# Substitutions in a minibinder against a DUF5069 protein

The target, a DUF5069 domain-containing protein from Nitrospirota: MDQPYPRSPKALLGGIAHLGRFIDKIRLRHAGHIQDYNYITTGFDKYLIEFLGIDAQVFEQRVLAGGTDEELLAWVKANGKPVTDAEIRLFSRNLLKSEPKDDAARQRFRGRLQEIATKRGVPVSALPVVTTWADVIELDEGRLQP

The starting minibinder, 64 residues long: PFAHIYRIFALLINGKLDKETGMQHYLRFLARYGRSGDPEAKALVHQARRVLRILDAPSKDYDN

This is the structural model for those sequences.
């Protein structure tokens, strides 16, 4: 069975949330999948790129040239700005616990839940309760357990 | 004199302090020590700026 989703943003690579997912997103997008996903210029992709201090286009080309997670992590450490393990823990926690902060963001959050509910053919009230952006991703991609 | 800010960092990384309160503690630290010649204060000022940049990022939008 074909699995079209990138790995969870919760999956750590070198302790870094979202890095594994971003690698998967690059590969999937260039294989013709997930064309409607946010990509590089916004969201978790943008925040990860900025935290690591890497050039997005250069990293994209490095991922497409192949390699293991460990090789790509080593590339990130060699080509990004220095970060400590404590900074990585703080970044990863902050990213994964991120919630809508204002009324506009909360409205977009509710709208995304409605889209998921519509896709499933159920009312929003039948969805598991989620409060973070990362868990909206998990819900949408079928990784959130009831 | 720096015990407080070390405690704030520990609370943040263990999820025991909300980021808004943590950011305010770091902003107050920068206001007091941002021009200090003390080597430990200089190192903590550098850390404070990095922490504030991390905490200010990805709070606003959905990402898939």
């Amino acid at each position: 069975m074909d699995q079209p989703y990138p790995r969870s943003p919760k999956a750590l690579l070198g302790g870094i949330a979202h890095l594994g997912r971003f690698i998967d997103k690059i590969r999937l997008r260039h294989a013709g999948h997930i064309q409607d996903y946010n990509y590089i210029t916004t969201g978790f992709d943008k925040y990860l790129i900025e935290f690591l201090g890497i050039d997005a286009q250069v990293f994209e080309q490095r991922v497409l040239a192949g390699g293991t997670d460990e090789e790509l992590l080593a590339w990130v450490k060699a080509n990004g700005k220095p970060v400590t393990d404590a900074e990585i823990r703080l970044f990863s926690r902050n990213l994964l616990k991120s919630e809508p902060k204002d009324d506009a963001a909360r409205q977009r959050f509710r709208g995304r839940l409605q889209e998921i509910a519509t896709k499933r053919g159920v009312p929003v009230s039948a969805l598991p309760v989620v409060t973070t952006w990362a868990d909206v991703i998990e819900l949408d991609e079928g990784r959130l357990q009831p | 004199p720096f015990a407080h800010i070390y405690r704030i960092f520990a609370l943040l990384i263990n999820g025991k302090l909300d980021k808004e309160t943590g950011m305010q503690h770091y902003l107050r630290f920068l206001a007091r020590y941002g021009r200090s010649g003390d080597p430990e204060a200089k190192a903590l000022v550098h850390q404070a700026r990095r922490v504030l940049r991390i905490l200010d990022a990805p709070s606003k939008d959905y990402d898939n």

No experiment underlies what follows; structures and binding outcomes alike are computed.

The site is largely helical. Binder I54, on helix 3, rests against target F51, E87, L90 and F91, while binder helix 1 meets target A86 and L90. The binder's C-terminal loop, or tail, runs past target Y47, W133 and N38. Each trial is compared with the parent, the best design so far, and only improvements are carried forward.

## L12M+L55K+A57L+N64M

Is this set positive, negative or null for affinity?

Prediction: Strongly negative, most likely. In the parent, L12 on helix 1 grazes the target, L55 lies against target L90 and N94, A57 meets target Y47, and N64 hydrogen-bonds to target N38. The variant cannot be placed reliably. A lysine beside nonpolar L90 may be costly, but its effect is not isolated.

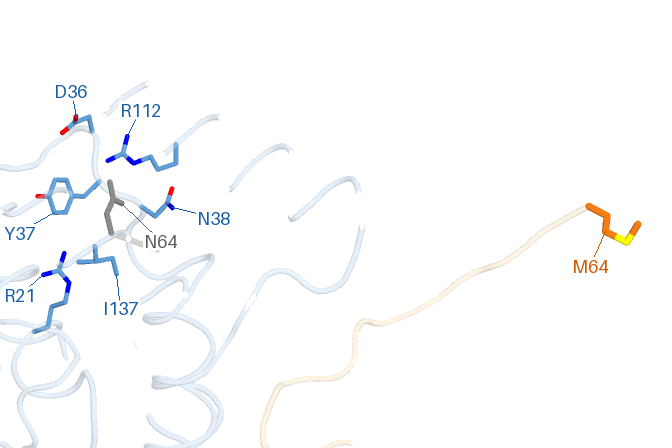
N64M overlaid on the parent's pose, with the old side chain gray, the new one orange, and target residues including R21, Y37 and N38 blue. Only one of the repeated predictions is pictured each time, with dashes for its possible hydrogen bonds; some don't hold up in repeat predictions, and the text doesn't count them.

## E20T+R50H

Is this pair worth making?

Prediction: Probably not; binding is expected to fall. On binder helix 2, E20T gives up a salt bridge to target K101. On helix 3, H50 still touches target E87 but loses arginine's salt bridge, as expected of a shorter, mostly neutral side chain. Either loss could matter.

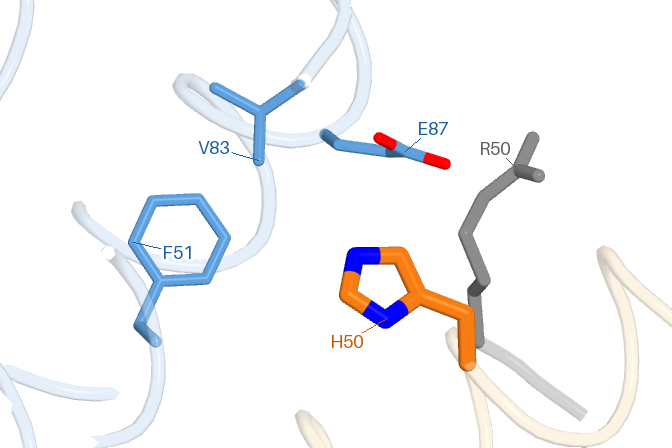
R50H beside target F51, V83 and E87.

## E20M+I54R+L55N+A57Q

Does this variant bind less or more avidly than the parent?

Prediction: Far less avidly, with no dependable pose. Binder I54, L55 and A57, which cover target F51, L90, F91 and Y47, all turn polar or charged, and M20 cannot form a salt bridge with target K101. Lost hydrophobic packing is a plausible cause.

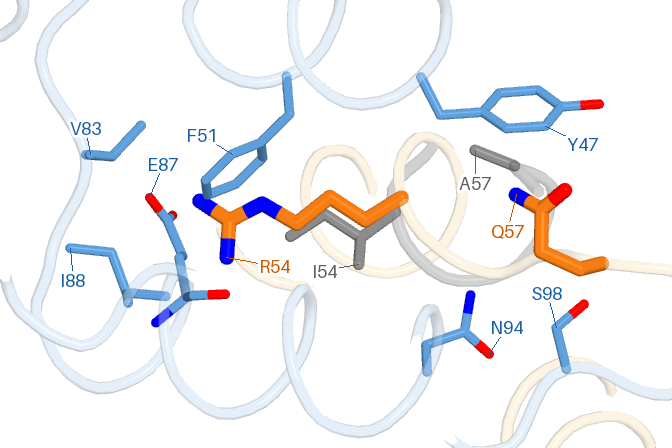
I54R+A57Q overlaid on the parent's pose, near target Y47, F51, E87 and N94.

## I54Q+N64D

How does this pair rate for affinity?

Prediction: Very negative, most likely, and the binding mode becomes uncertain. Binder Q54 puts an amide where isoleucine meets target F51, L90 and F91, while D64 adds charge where asparagine meets target Y37 and N38. Burying an unpartnered amide is costly, making I54Q the likelier culprit.

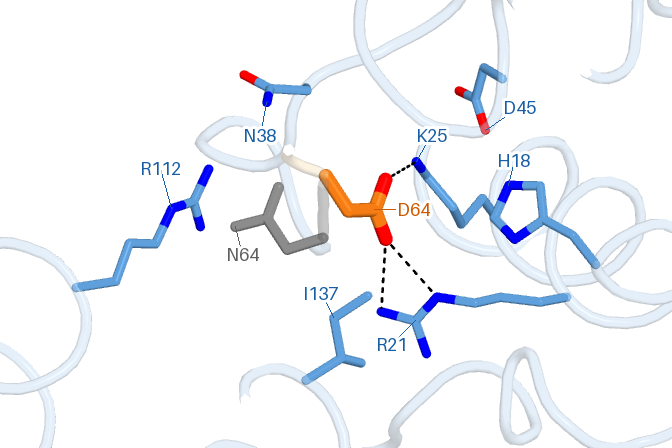
N64D with target R21, K25, N38 and R112.

## R50S+I54N

Would these helix 3 substitutions pay off?

Prediction: Probably not; a steep fall in binding is expected, and no trustworthy pose emerges. Serine cannot replace the salt bridge from binder R50 to target E87, and asparagine seems poorly suited to the target's F51 and F91 rings.

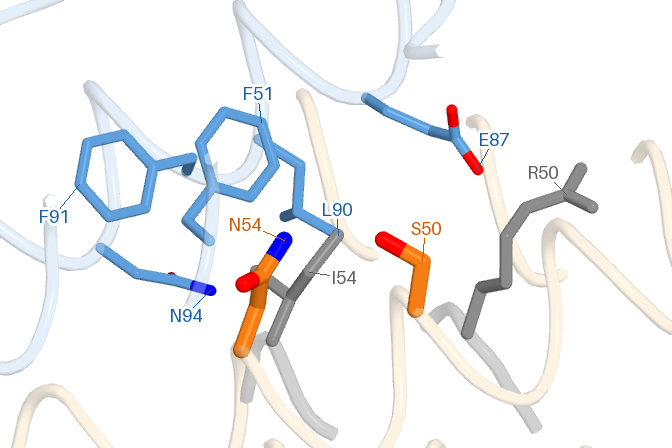
R50S+I54N with target F51, E87, L90 and F91.

## F9V+I13Q+S59I+Y62A

Is the target held less or more tightly?

Prediction: Much less tightly. In the parent, F9 and I13 on helix 1 touch target A86 and L90, tail residue S59 brushes target S98, and Y62 leans on target W133. Shrinking both aromatics may remove useful packing, though the new contacts cannot be assigned.

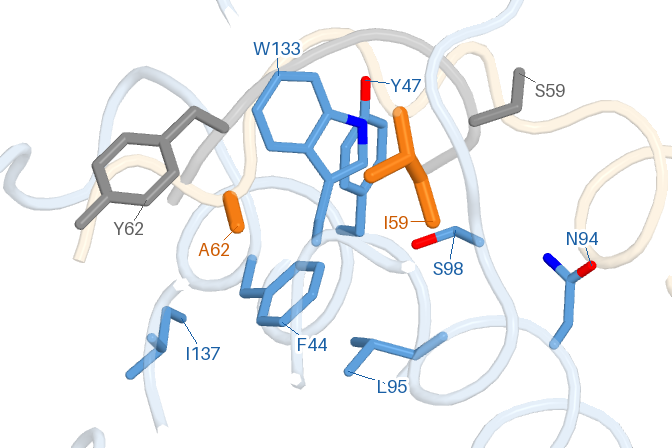
S59I+Y62A near target F44, Y47, S98 and W133.

## I54N+A57L+K60R+N64L

Positive, negative or null for binding?

Prediction: Strongly negative, most likely, without a credible pose. Binder position 54 again turns polar, and L64 has no side-chain amide to offer target N38. The roles of A57L, by target Y47, and K60R, at a lightly engaged tail position, cannot be separated out.

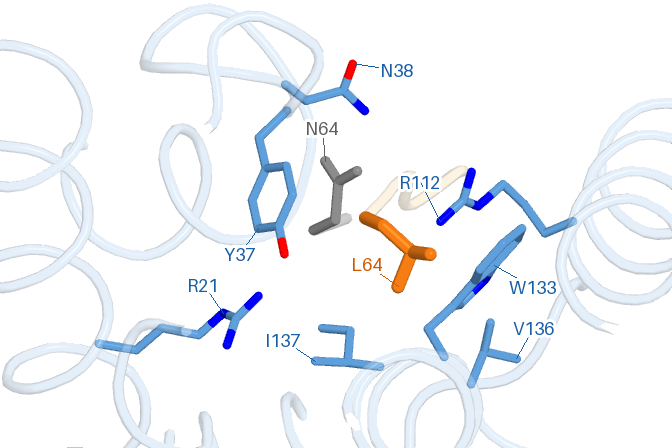
N64L among target R21, Y37, N38 and I137.

## F9I+I13E+P58D+N64D

Is this combination worth adopting?

Prediction: Probably not; modelled binding drops sharply and the placement is unclear. Acids replace binder I13, P58 and N64, which touch target L90, Y47 and Y37 respectively, and F9I removes the ring beside target A86. Stripping water from the added charges may cost more than they return.

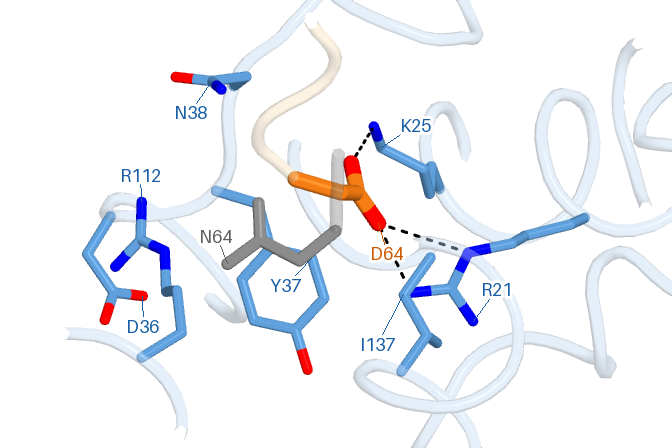
N64D near target R21, K25, Y37 and N38.

## I5M+F9I

Does this helix 1 variant bind less or more avidly?

Prediction: Less avidly, and its pose is unreliable. Binder I5 has no lasting target contact, whereas F9 rests on target A86. Branched isoleucine may fit there less well than a flat ring, although I5M could also affect the binder's own packing.

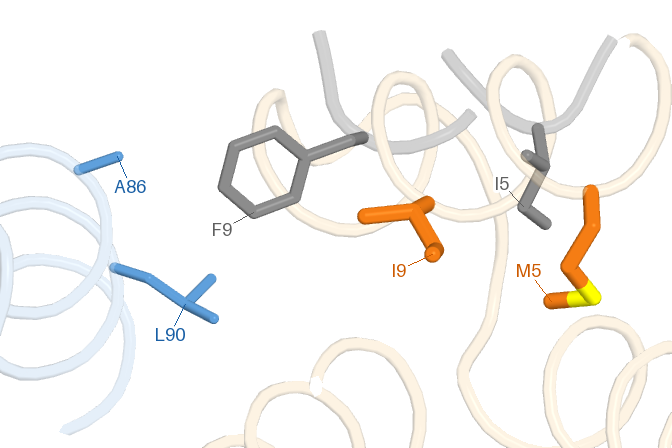
I5M+F9I with target A86 and L90.

## Y62D+D63F

What does this tail pair do to affinity?

Prediction: The effect is most likely positive. Binder position 62 trades packing on target W133 for a hydrogen bond to target N38 and a salt bridge to R112. Binder D63 hardly reaches the target, but F63 settles against its R112, W133, V136 and I137. Moving the aromatic along by one residue appears to match both side chains to their surroundings. Both substitutions enter the parent.

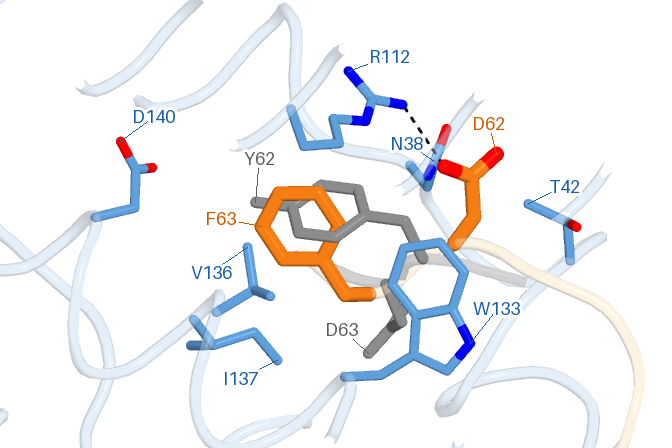
Y62D+D63F with target N38, R112, W133, V136 and I137.

## Y6R+I13D+K19P+L30I

Are these helix substitutions worth it?

Prediction: Probably, yes; a gain in binding is expected. Binder I13 touches target A86 in this parent, whereas D13 forms a salt bridge with target R89 and a backbone hydrogen bond to R93. Binder D61 also gains a backbone hydrogen bond to target W133. Before and after, binder positions 6 and 30 lack steady contacts, and 19 only skims target N94. The new charge pair is the likeliest explanation, though it is not isolated. All four are carried forward.

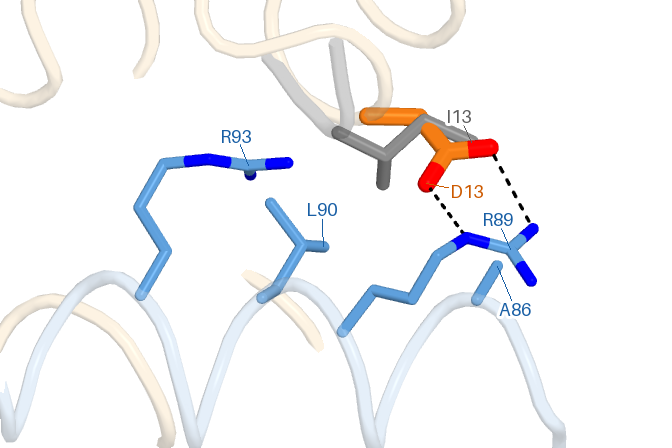
I13D beside target A86, R89, L90 and R93.

## Y26H+L27R

Does this variant bind less or more avidly than its parent?

Prediction: More avidly. Neither helix 2 position steadily contacts the target, before or after. Elsewhere, binder K60 is no longer near the like charge of target K101, while binder D61 loses its backbone bond to target W133. These contacts do not clearly explain the gain. The pair joins the parent.

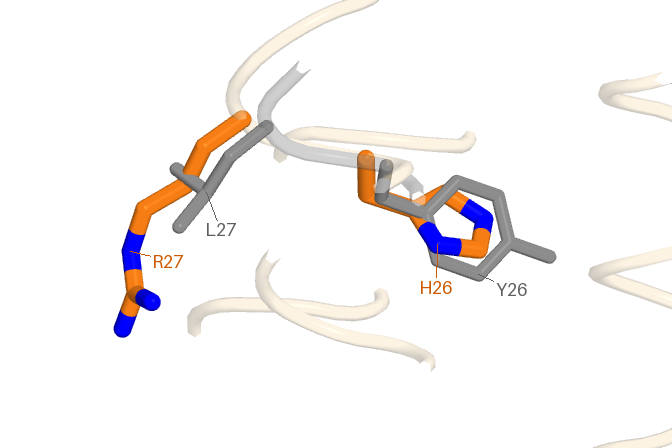
Y26H+L27R, with no target residue near enough to draw.

## L12E+D62L

Is this pair positive, negative or null for affinity?

Prediction: Negative, most likely. Binder E12 keeps leucine's backbone hydrogen bond to target R93. Binder L62 lies against target G43, F44 and W133 but forfeits aspartate's hydrogen bond to N38, and helix 1 loses its packing on target A86. The added nonpolar contact apparently fails to compensate.

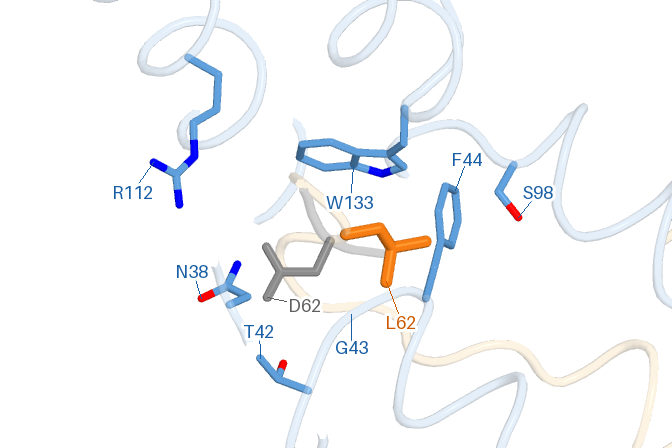
D62L with target N38, G43, F44 and W133.

## F9S+D61P

Is there a case for making this pair?

Prediction: Probably not; binding is expected to weaken. Binder S9 loses phenylalanine's contact with target A86, which binder D13 also leaves. In the tail, D61P exchanges target W133 for F44 and S98, and binder K60 releases target Y47 and S98. The missing ring, proline's constrained backbone, or both could be responsible.

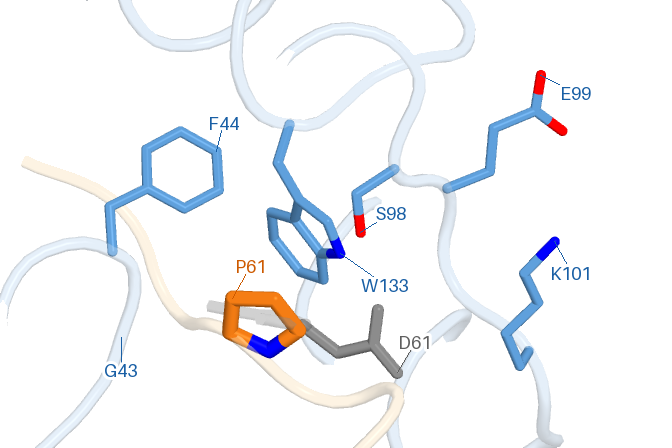
D61P near target F44, S98 and W133.

## D13N+R53N+I54M+F63W

Is binding looser or tighter with this set?

Prediction: Far looser, with no convincing pose. R53N removes a like charge near target K81, but D13N removes the charge that pairs with target R89. Binder M54 and W63 stay hydrophobic, yet their shapes may fit poorly against target F51 and V136 respectively.

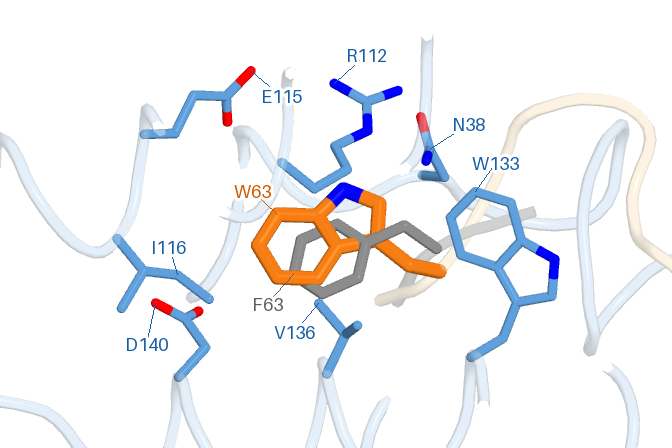
F63W among target N38, R112, W133, V136 and D140.

## L12F+S59N+K60E+D61E

How should this set be rated for affinity?

Prediction: Heavily negative, most likely. Binder F12 keeps the backbone bond to target R93, but the tail rearranges. S59N leaves target K46 and E50 for K101, D102 and R108; K60E leaves target Y47, N94 and S98 for G43; and D61E adds a salt bridge to target R108. Helix 1 also loses target A86. The new polar contacts seem a poor trade for the parent's arrangement.

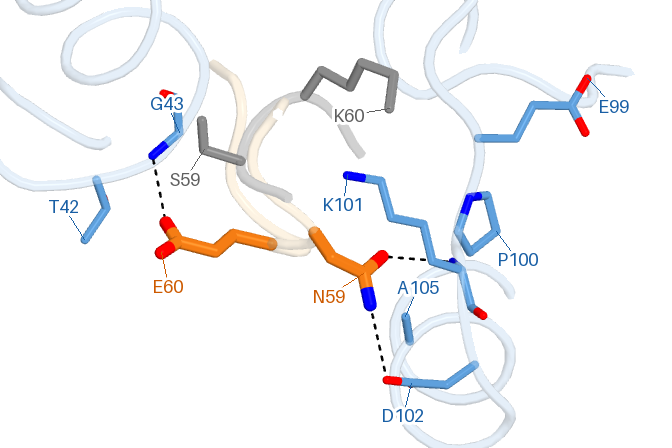
S59N+K60E, with the parent overlaid on the new pose, near target G43, K101 and D102.

## N14G+N64D

Is this pair worthwhile?

Prediction: Not for binding; little change is expected, and the parent stays. Binder position 14 only brushes target R93 either way. Binder D64 touches target N38 but lacks asparagine's hydrogen bonds and packing on target Y37, while other tail contacts come and go. This tolerance suggests that the earlier losses involving N64D owe more to its companions.

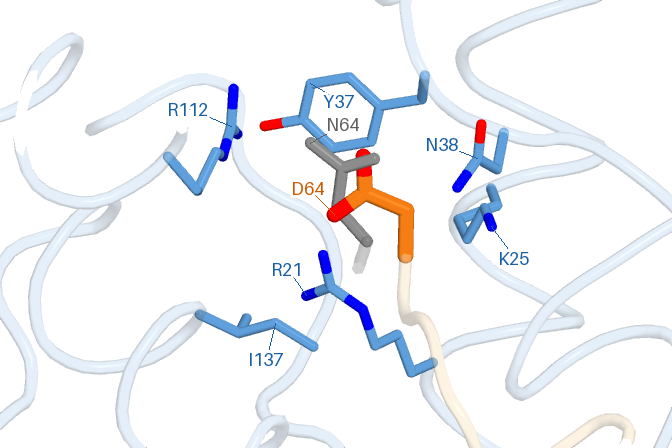
N64D beside target K25, Y37 and N38.

## L12D+N14L+A57V+D61E

Does this variant bind less or more avidly?

Prediction: Much less avidly. Binder positions 12 and 14 keep their contacts with target R93, and 57 stays on target Y47, but D61E moves from target W133 to T42. The pose shifts, separating binder F9 and D13 from target A86, and binder L55 from target N94. That lost packing may explain the drop, though its trigger is unclear.

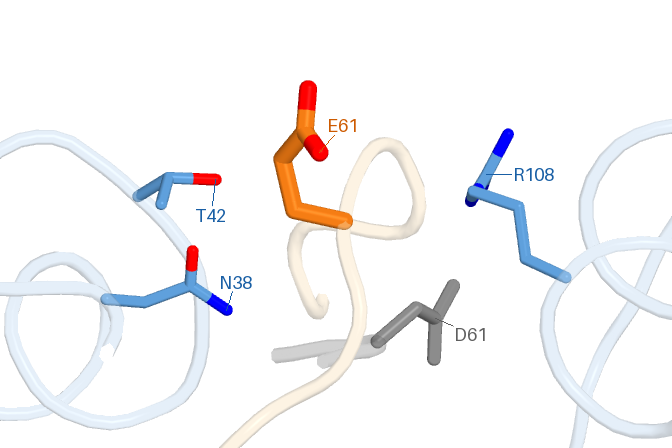
D61E, with the parent overlaid on the new pose, near target N38, T42 and R108.

## Y6R+I13D+K19P+Y26H+L27R+L30I+Y62D+D63F

The best design carries these substitutions and is predicted to bind far better than the start.

Its sequence: PFAHIRRIFALLDNGKLDPETGMQHHRRFIARYGRSGDPEAKALVHQARRVLRILDAPSKDDFN

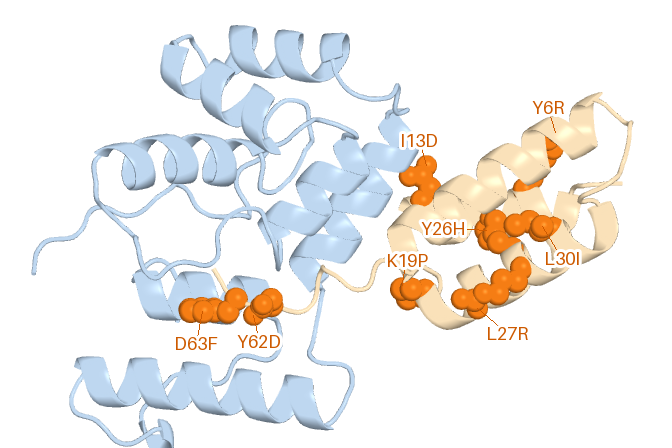
The final complex, with the target pale blue, the binder pale orange and the substituted side chains as orange spheres.

At this target, the predictions favor isoleucine at binder position 54 against target F51, L90 and F91, with leucine beside it at 55. They favor phenylalanine at 9, on target A86, and at 63, on target R112 and V136. Around this packing they prefer matched polar partners: binder R50 with target E87, binder D13 with target R89, and binder D62 with target N38. Binder positions 14 and 64 appear more forgiving.

The predictions discourage polar side chains at 54 and 55, smaller ones at 9, removing the charges at 13, 50 or 62, and substitutions that reroute tail residues 59 to 61. Because every trial combines substitutions, each of these preferences remains an inference.